Student: What catches my eye on this target is an arginine on one of its helices, because the starting binder sets two aspartates against it. Can we work through the design from there? The target is a DUF6318 domain-containing protein from unclassified Phycicoccus, possibly just one domain of it, and the binder is a nanobody.
Target sequence: MAVPPAASKKTPEGAEAFARFYTESMDAAMVAGSSAEITALSLRSCNACTRLIKVVDERAAKGQHQEKRSFTLGASQLDPSSSNTRPIVEVLVTNAGGRIVDQEGVTVSKLGEERLNFRHTLAWRDGWRVEKSELIR
Starting binder: QVQLVESGGGLVQAGGSLRLSCAASGSISDDMTMGWYRQAPGKERELVAAIYIGSGNTYYADSVKGRFTISRDNAKNTVYLQMNSLKPEDTAVYYCAANDFAYLSTYWGQGTQVTVSS

Backbone model:
Amino acid sequence: MAVPPAASKKTPEGAEAFARFYTESMDAAMVAGSSAEITALSLRSCNACTRLIKVVDERAAKGQHQEKRSFTLGASQLDPSSSNTRPIVEVLVTNAGGRIVDQEGVTVSKLGEERLNFRHTLAWRDGWRVEKSELIR
Amino acid sequence: QVQLVESGGGLVQAGGSLRLSCAASGSISDDMTMGWYRQAPGKERELVAAIYIGSGNTYYADSVKGRFTISRDNAKNTVYLQMNSLKPEDTAVYYCAANDFAYLSTYWGQGTQVTVSS
């Protein structure tokens, strides 16, 4: 997925747009079985990002992936503790759940429906990058 | 995988106190959040309090601020909820949860009943 123009602006609105795009890119990575795009959008200092990348890569090594997209993004907002140089964005998600499947389409595991709140801390490095991420509920 | 075991629930009179414990078995990462949810009869499950493992930062629902305190014993992988000044409306099943960013999901305990009598 390409970073949208709105998410490429060094503004509070651009930061929020980027956080939403990154959140959708996490869902896309699980389905594609490829961590390349979320890796490019993450700083190495982001332990959570690194752990997510590892999960995607380990599943891919077993020939597994999430069967279909499952995120529906809800509201997002800048956290009150945000600054212009280090925006913090909360993104609400309904994760419909679904199946993790192997190369033959056989179900390996199932995921239930969840409501999630992601909290992304961003840094500007010739474009937004995720410095830290948390699943806060 | 993480398994969560709650303890400390029970019956208490209004104005009393209880301390809930949640012992985690398995790997806990600094990017995870642990916390307490509750579900009262006829209501949706709601977040009560959470602690961010890495930073130690805490969150409280408005309805419990000033009365409940969440804390963690890192050496024992245990999270506590100190519930003071309990009210009948605090009556619910309390669930320990661990939010794991890497799996984009939440691990749940089995729940412990808290009943506050008037």

Tutor: That arginine is target R51, and the aspartates are binder D31 in CDR1 and D100 in CDR3, each modelled in a salt bridge with it. Residues are numbered sequentially along each chain, not by an antibody scheme. The structures and the direction of every binding change here come from computation, and no measurement has confirmed them.

The rest of CDR3 fills a greasy patch. Binder F101 lies among target M26, A48, L52 and F118, L104 reaches M30, L52, F71 and F118, and Y103 rests on V55. In CDR1, T33 hydrogen-bonds to the backbone of target L135.

Student: Then let me start beside the arginine. Binder A102, in CDR3, is a small residue lying against target R51. Trial 1 makes it a tyrosine: A102->Y. How does that come out?

Tutor: It is computed to be strongly unfavorable, so the starting design remains the running best. Alanine offers only a methyl group to R51. With tyrosine, the model no longer gives a dependable placement, so no new contacts can be read. A plausible reason is size: the large ring may not fit where alanine did.

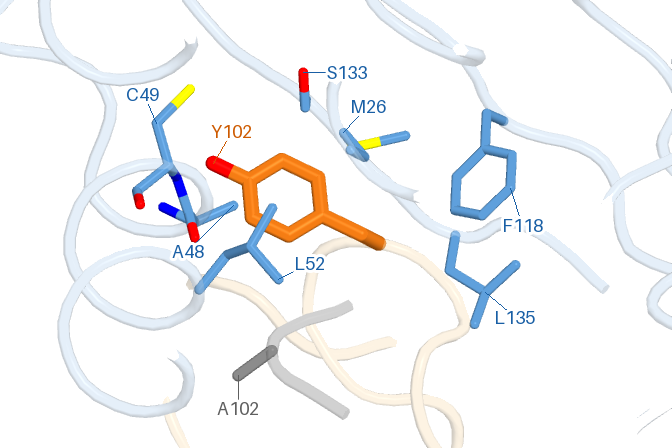
A102->Y laid onto the earlier design's pose, with the old side chain in gray, the new one in orange and target residues M26, A48, C49, L52, F118, S133 and L135 in blue. Dashes in these pictures mark polar contacts in a single prediction; the description keeps to bonds found in a majority of the models.

Student: Next door is binder Y103, which rests against target V55. Trial 2 is Y103->D, an acid in place of an aromatic ring. What happens?

Tutor: The variant ranks far lower in the predictions, and the running best stays put. Tyrosine covers V55, an aliphatic side chain on the target's helix. The aspartate version has no reliable modelled pose. The likely problem is polarity, since a small charged group is a poor partner for valine.

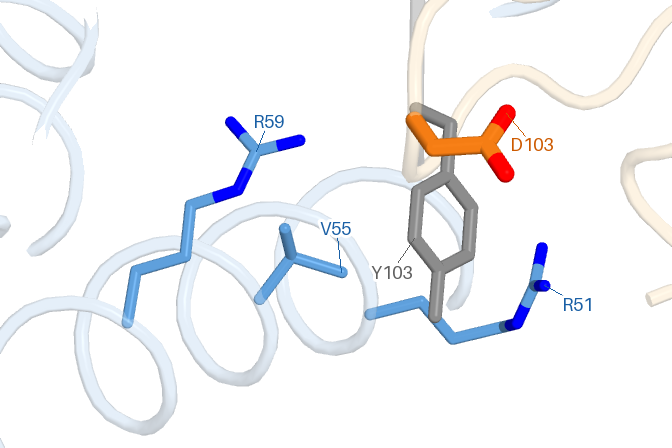
Y103->D, shown with target residues R51, V55 and R59.

Student: Trial 3 goes to one of the two aspartates, with D100->F. The binder gives up a negative charge facing R51 and gets a large aromatic ring instead. Where does it rank?

Tutor: Far lower, by the computed ranking, so D100 is kept. Its one listed contact before the change is the salt bridge with target R51. Phenylalanine cannot form that bridge, and losing the charge pairing probably accounts for much of the drop. The model is unsure where the variant sits.

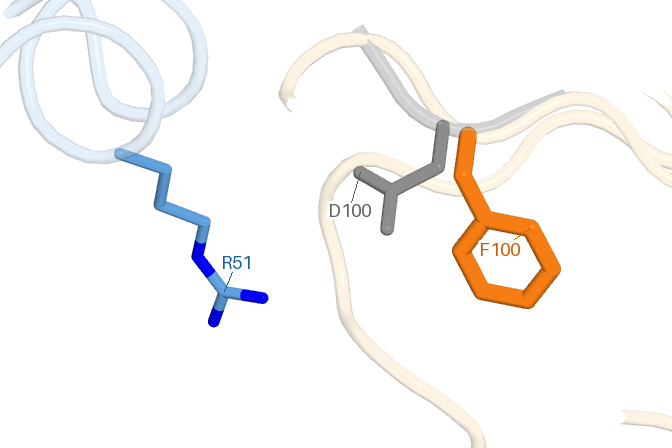
D100->F, shown with target residue R51.

Student: Trial 4 turns to the other aspartate, D31->Y. In the starting design D31 bridges to R51, hydrogen-bonds to target N47 and touches A48. Does tyrosine do as well?

Tutor: No, it is computed to be unfavorable, though by a smaller margin than the first three substitutions. The running best is still the starting design. Tyrosine could in principle hydrogen-bond, but it carries no negative charge for R51, which may be what counts. The variant's own contacts are too uncertain to describe.

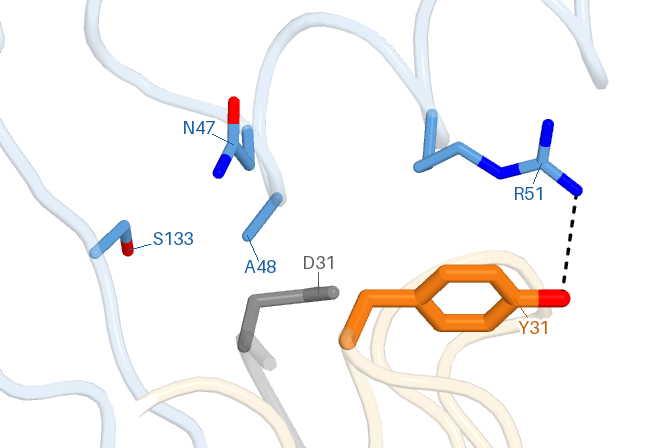
D31->Y, shown with target residues N47, A48, R51 and S133.

Student: Trial 5 looks at a quieter position. Binder S105, late in CDR3, only grazes target E114 and L135. The substitution is S105->H, a bulkier side chain that might reach the glutamate. What is the verdict?

Tutor: It ranks lower in the predictions, so serine stays. The histidine variant gets no trustworthy pose, and the slight contacts of S105 don't explain the loss by themselves. One possibility is that the larger ring crowds a spot that suits a small residue.

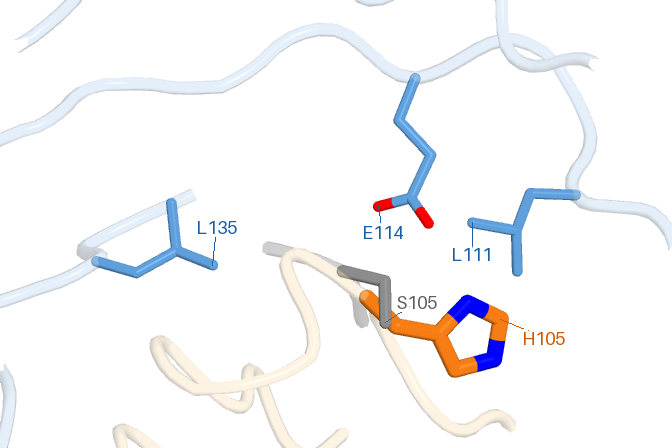
S105->H, shown with target residues L111, E114 and L135.

Student: Trial 6 is L104->Y. Leucine sits in the greasy patch, against target M30, L52, F71 and F118. Tyrosine brings a ring, but also a hydroxyl. How does the patch take it?

Tutor: The substitution is computed to be favorable, and L104->Y enters the running best. Tyrosine keeps all four of those contacts, adds packing against M26, and its side chain hydrogen-bonds to the M26 backbone. The gain probably comes from a larger hydrophobic surface whose polar end also finds a partner.

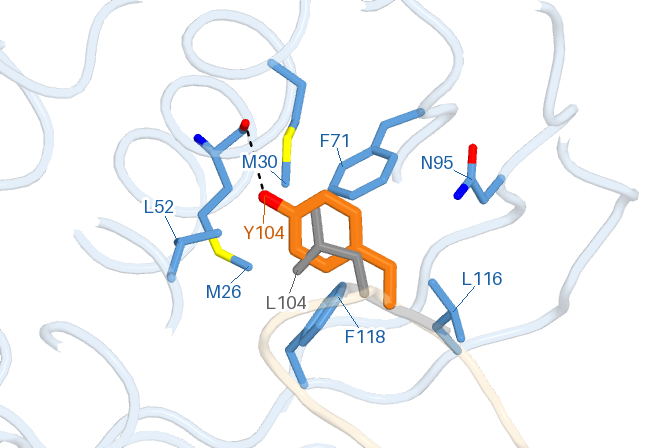
L104->Y, shown with target residues M26, M30, L52, F71, N95, L116 and F118.

Student: So the running best now carries Y104. Trial 7 removes that side chain altogether, with Y104->G. What does the prediction say?

Tutor: It ranks far lower, and Y104 stays. Glycine has no side chain to offer M26, M30, L52, F71 or F118, nor one to hydrogen-bond to the M26 backbone. An unfilled patch is the simplest explanation, though the model cannot place this variant with any assurance.

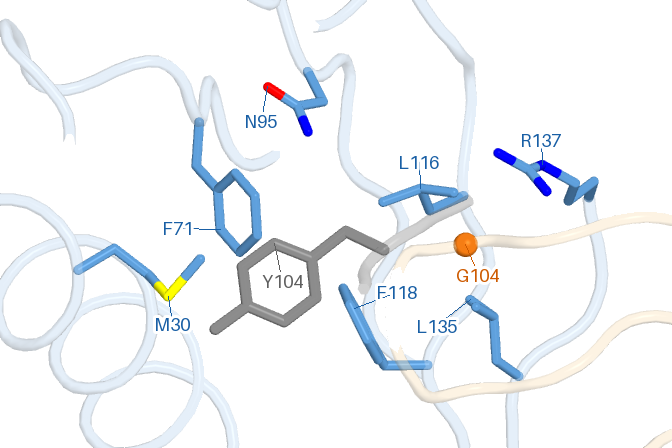
Y104->G, shown with target residues M30, F71, N95, L116, F118, L135 and R137.

Student: Trial 8 returns to binder D31, which in the running best touches A48 and bridges to R51. D31->N keeps nearly the same size and shape but drops the charge. Is that enough?

Tutor: Apparently not: it is computed to be strongly unfavorable, and the running best keeps D31. Because asparagine is so close to aspartate in size, the missing negative charge opposite R51 is the natural suspect. The variant's pose is unreliable, so its new contacts remain unknown.

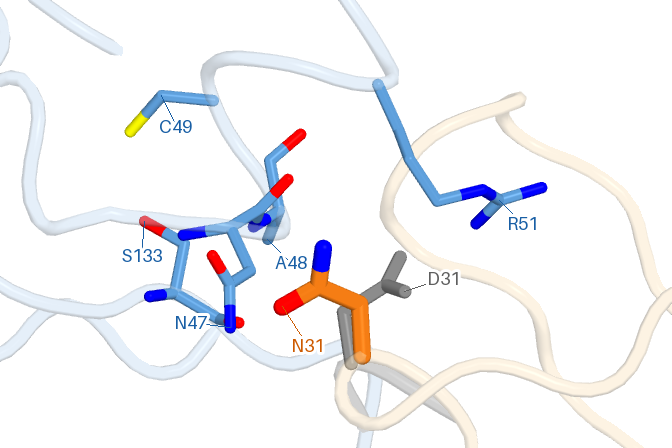
D31->N laid onto the earlier design's pose, with target residues N47, A48, C49, R51 and S133.

Student: Trial 9 reverses the charge at the same place, D31->K. Now a lysine would stand where the aspartate meets R51. And the result?

Tutor: Another variant that ranks far lower in the predictions, leaving the running best unchanged. The salt bridge is gone, and a positive side chain would probably be repelled by the positive R51. Again, the modelled placement is too shaky to show where lysine goes.

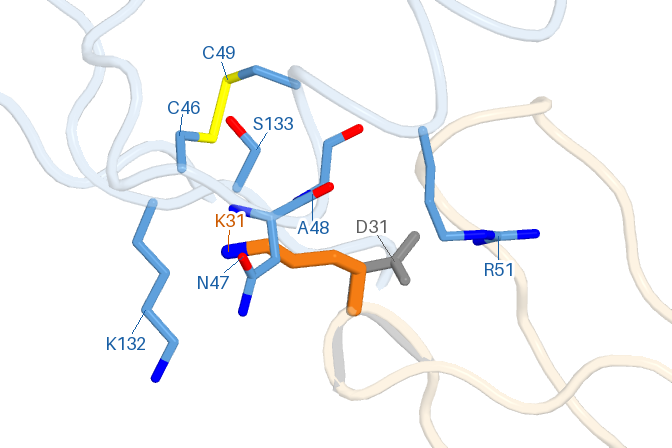
D31->K laid onto the earlier design's pose, with target residues C46, N47, A48, C49, R51, K132 and S133.

Student: Trial 10 moves one residue along CDR1, to D30->S. This aspartate has no steady contact with the target. Does replacing it matter?

Tutor: Hardly: the variant ranks level with the running best, and D30 is retained. S30 comes just within reach of target N47, and binder Y52 in CDR2 picks up packing against E134. Neither shift moves the prediction. Since D30 was not holding anything, the flat result is unsurprising.

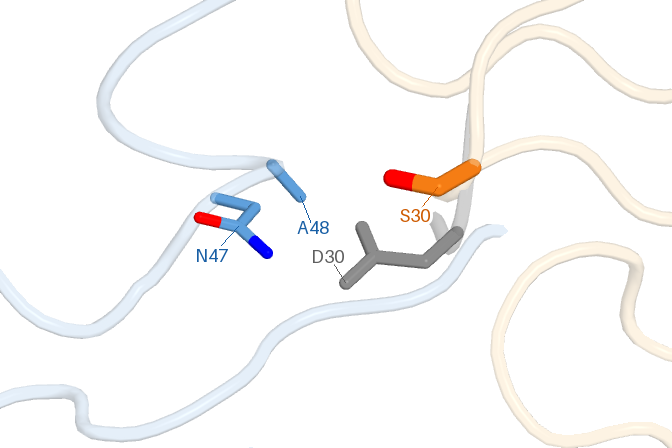
D30->S, shown with target residues N47 and A48.

Student: Trial 11 tries D31 once more, as D31->M: a long, flexible, uncharged side chain. Could greasy contact make up for the lost bridge?

Tutor: The predictions say no. It ranks far lower, and D31 stays in the running best. Methionine cannot pair with the charge on R51, which fits what we saw with tyrosine, asparagine and lysine. This variant, too, lacks a pose solid enough to read contacts from.

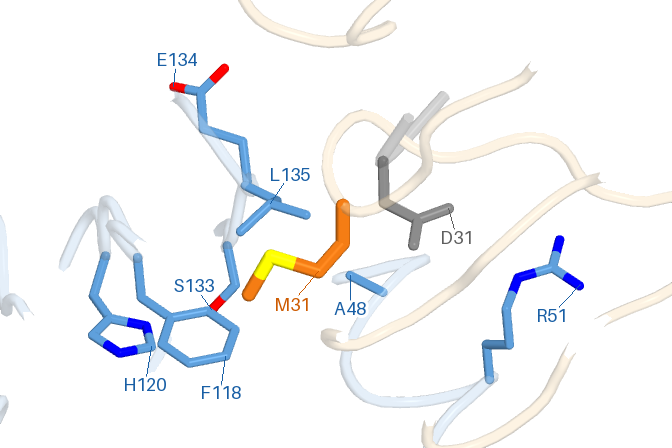
D31->M, shown with target residues A48, R51, F118, H120, S133, E134 and L135.

Student: Trial 12 goes to the end of CDR3. Binder T106 makes only slight contact with target E114 and R137 in the running best. The substitution is T106->K, so a positive charge comes near a glutamate. Which way does it go?

Tutor: It is computed to be favorable, and the running best now has Y104 and K106. Lysine packs against E114 and forms a salt bridge with it, while its side chain also hydrogen-bonds to the backbone of R115 and R137. Opposite charges meeting at E114 are the likely source of the gain.

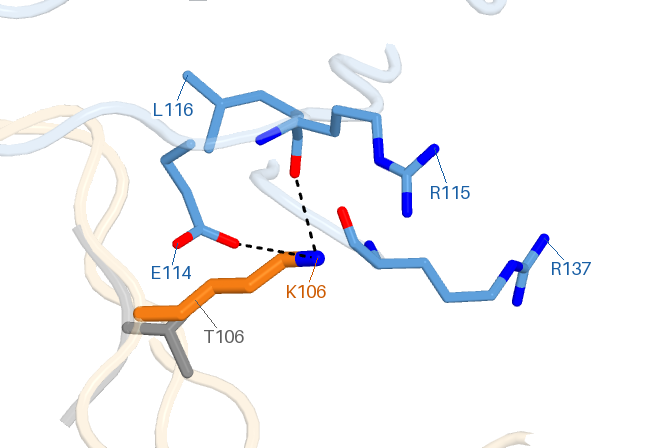
T106->K, shown with target residues E114, R115, L116 and R137.

Student: Trial 13 is N99->Y, at the start of CDR3. N99 lies against target L135, and its side chain hydrogen-bonds to the backbone there. What does a tyrosine change?

Tutor: Contacts, but not the ranking: it comes out about even with the running best, so N99 stays for now. Tyrosine loses the hydrogen bond to L135 yet spreads over L135, I136 and R137. Perhaps the wider packing simply offsets the lost bond.

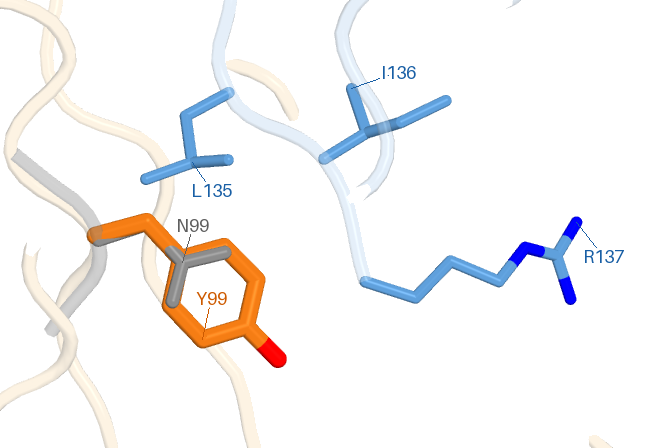
N99->Y, shown with target residues L135, I136 and R137.

Student: Trial 14 puts a small aliphatic residue there instead, N99->V. Does it behave like the tyrosine?

Tutor: No, it ranks far lower in the predictions, and the running best is unchanged. V99 touches L135 only and has no hydrogen bond. Elsewhere, S29 loses its packing against R51, D31 loses A48, and Y104 gives up its bond to the M26 backbone while gaining contact with L116. Valine may be too short to reach I136 and R137, leaving nothing to replace the lost bond.

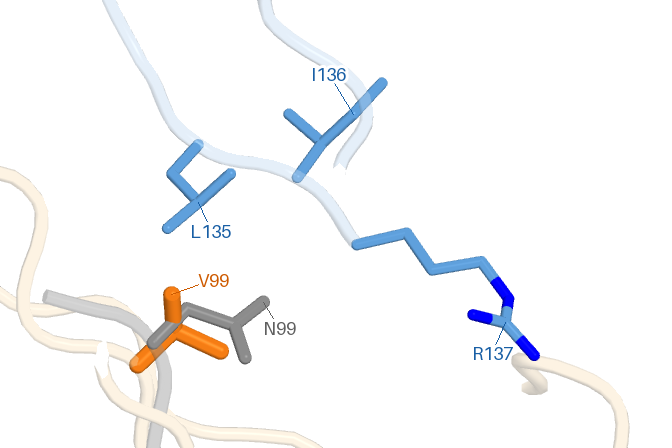
N99->V, shown with target residues L135, I136 and R137.

Student: Trial 15 revisits the greasy patch with Y104->I. The bulk stays hydrophobic, but the ring and hydroxyl go. How does that rank?

Tutor: About level with the running best, so Y104 is kept. I104 still packs against M26, M30, L52 and F71, but loses F118 and the hydrogen bond to M26. K106 also loses its bond to the R137 backbone, while D31 gains packing against R51 and W108 gains a hydrogen bond to E114. These changes may cancel out, so the M26 bond doesn't look indispensable.

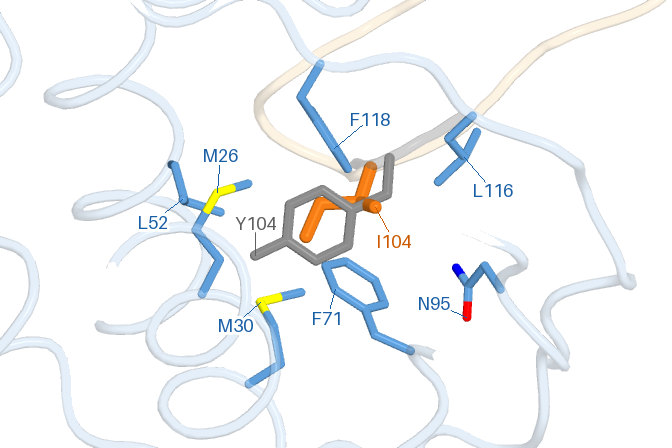
Y104->I, shown with target residues M26, M30, L52, F71, N95, L116 and F118.

Student: Trial 16 is F101->L. In the running best, F101 is surrounded by target M26, A48, L52, F118, S133 and E134. Leucine is greasy too, so can it stand in?

Tutor: It is computed to be strongly unfavorable, and F101 remains. The contact list hardly accounts for that: L101 keeps every neighbor except L52 and even adds L135. The aromatic ring's greater bulk may matter in ways that a list of contacts does not capture.

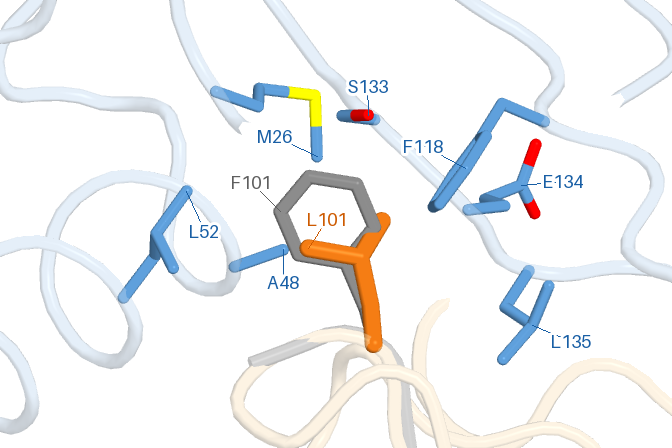
F101->L, shown with target residues M26, A48, L52, F118, S133, E134 and L135.

Student: Trial 17 goes back to position 99 with N99->L, one carbon longer than valine. Where does it land?

Tutor: It ranks higher, so L99 joins Y104 and K106 in the running best. Leucine gives up the hydrogen bond to L135 but packs against L135, I136 and R137, and K106 loses its bond to the R137 backbone. Its longer greasy side chain probably covers this strand better than valine. Tyrosine touched the same three residues without a gain, though, so contacts alone don't separate those two.

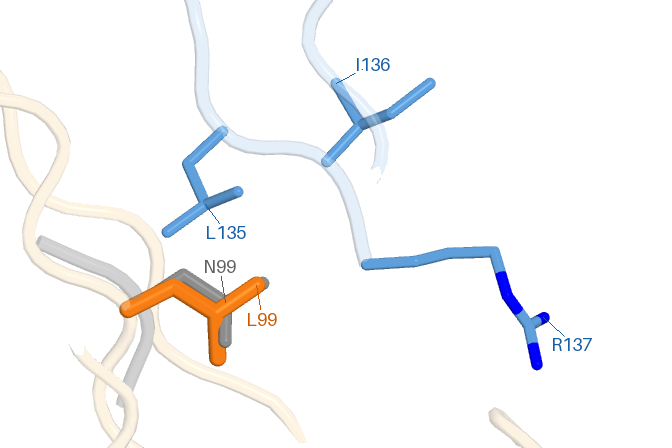
N99->L, shown with target residues L135, I136 and R137.

Student: Trial 18 is N57->R, in CDR2. N57 has no steady contact with the target. Arginine would bring a positive charge near target E134, but also near R119. Which wins?

Tutor: The substitution is computed to be favorable, and R57 is carried forward. It forms a salt bridge with E134 and packs against R119 despite the like charges. Binder E44, in the framework, also gains a salt bridge with R115, while K106 no longer packs against R137. The attraction to E134 probably outweighs the repulsion from R119, but the share due to E44 can't be separated.

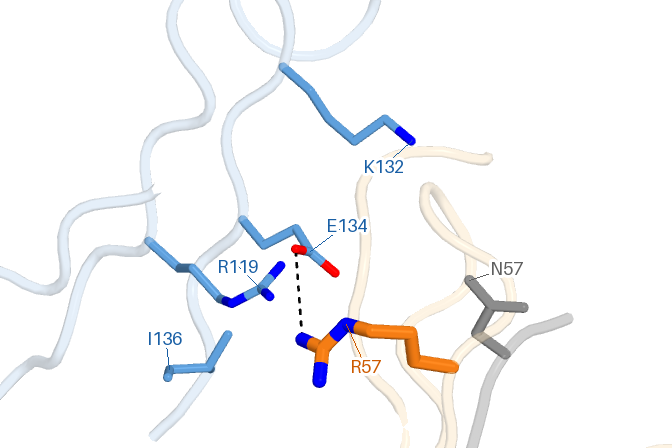
N57->R, shown with target residues R119, K132, E134 and I136.

Student: So where does the design end up?

Tutor: That was the last trial, so the overall best is the running best with four substitutions: L104->Y, T106->K, N99->L and N57->R. It is predicted to rank far higher than the starting design, with a confidently modelled interface.
Final binder: QVQLVESGGGLVQAGGSLRLSCAASGSISDDMTMGWYRQAPGKERELVAAIYIGSGRTYYADSVKGRFTISRDNAKNTVYLQMNSLKPEDTAVYYCAALDFAYYSKYWGQGTQVTVSS

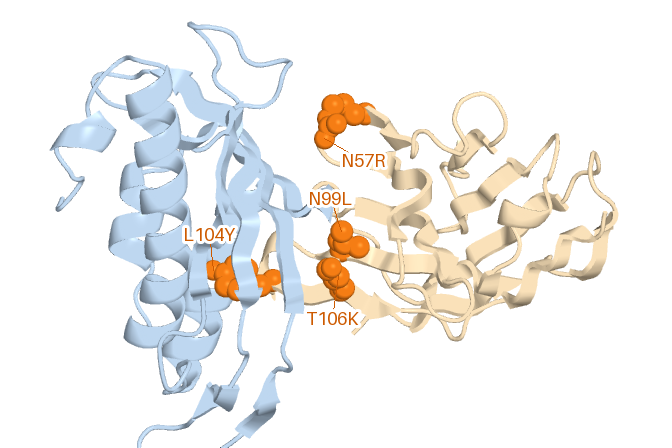
The whole final complex, with the target in pale blue, the binder in pale orange and the side chains that differ from the start as orange spheres.

Student: What does this target want from a binder, then?

Tutor: Above all, the predictions favor negative charge opposite R51. At D31, tyrosine, asparagine, lysine and methionine all rank lower. D100 fits the same picture, though only phenylalanine was tried there.

Next comes a well-filled greasy patch around M26, M30, L52, F71 and F118. Position 101 favors phenylalanine over leucine. Position 104 favors a large hydrophobic side chain: tyrosine ranks above leucine, isoleucine matches tyrosine, and glycine is to be avoided.

Student: And around the edges?

Tutor: Along the strand at L135 to R137, position 99 favors leucine, with valine a poor choice and tyrosine no better than asparagine. Positive charge is favored where the target shows glutamates: lysine at 106 near E114, and arginine at 57 near E134. Those rest on one substitution each, and the second came with the E44 change.

Beside R51, the predictions favor keeping A102 small and Y103 aromatic against V55, and they disfavor histidine at S105. Each of these also rests on a single trial. D30 seems free to vary, at least to serine.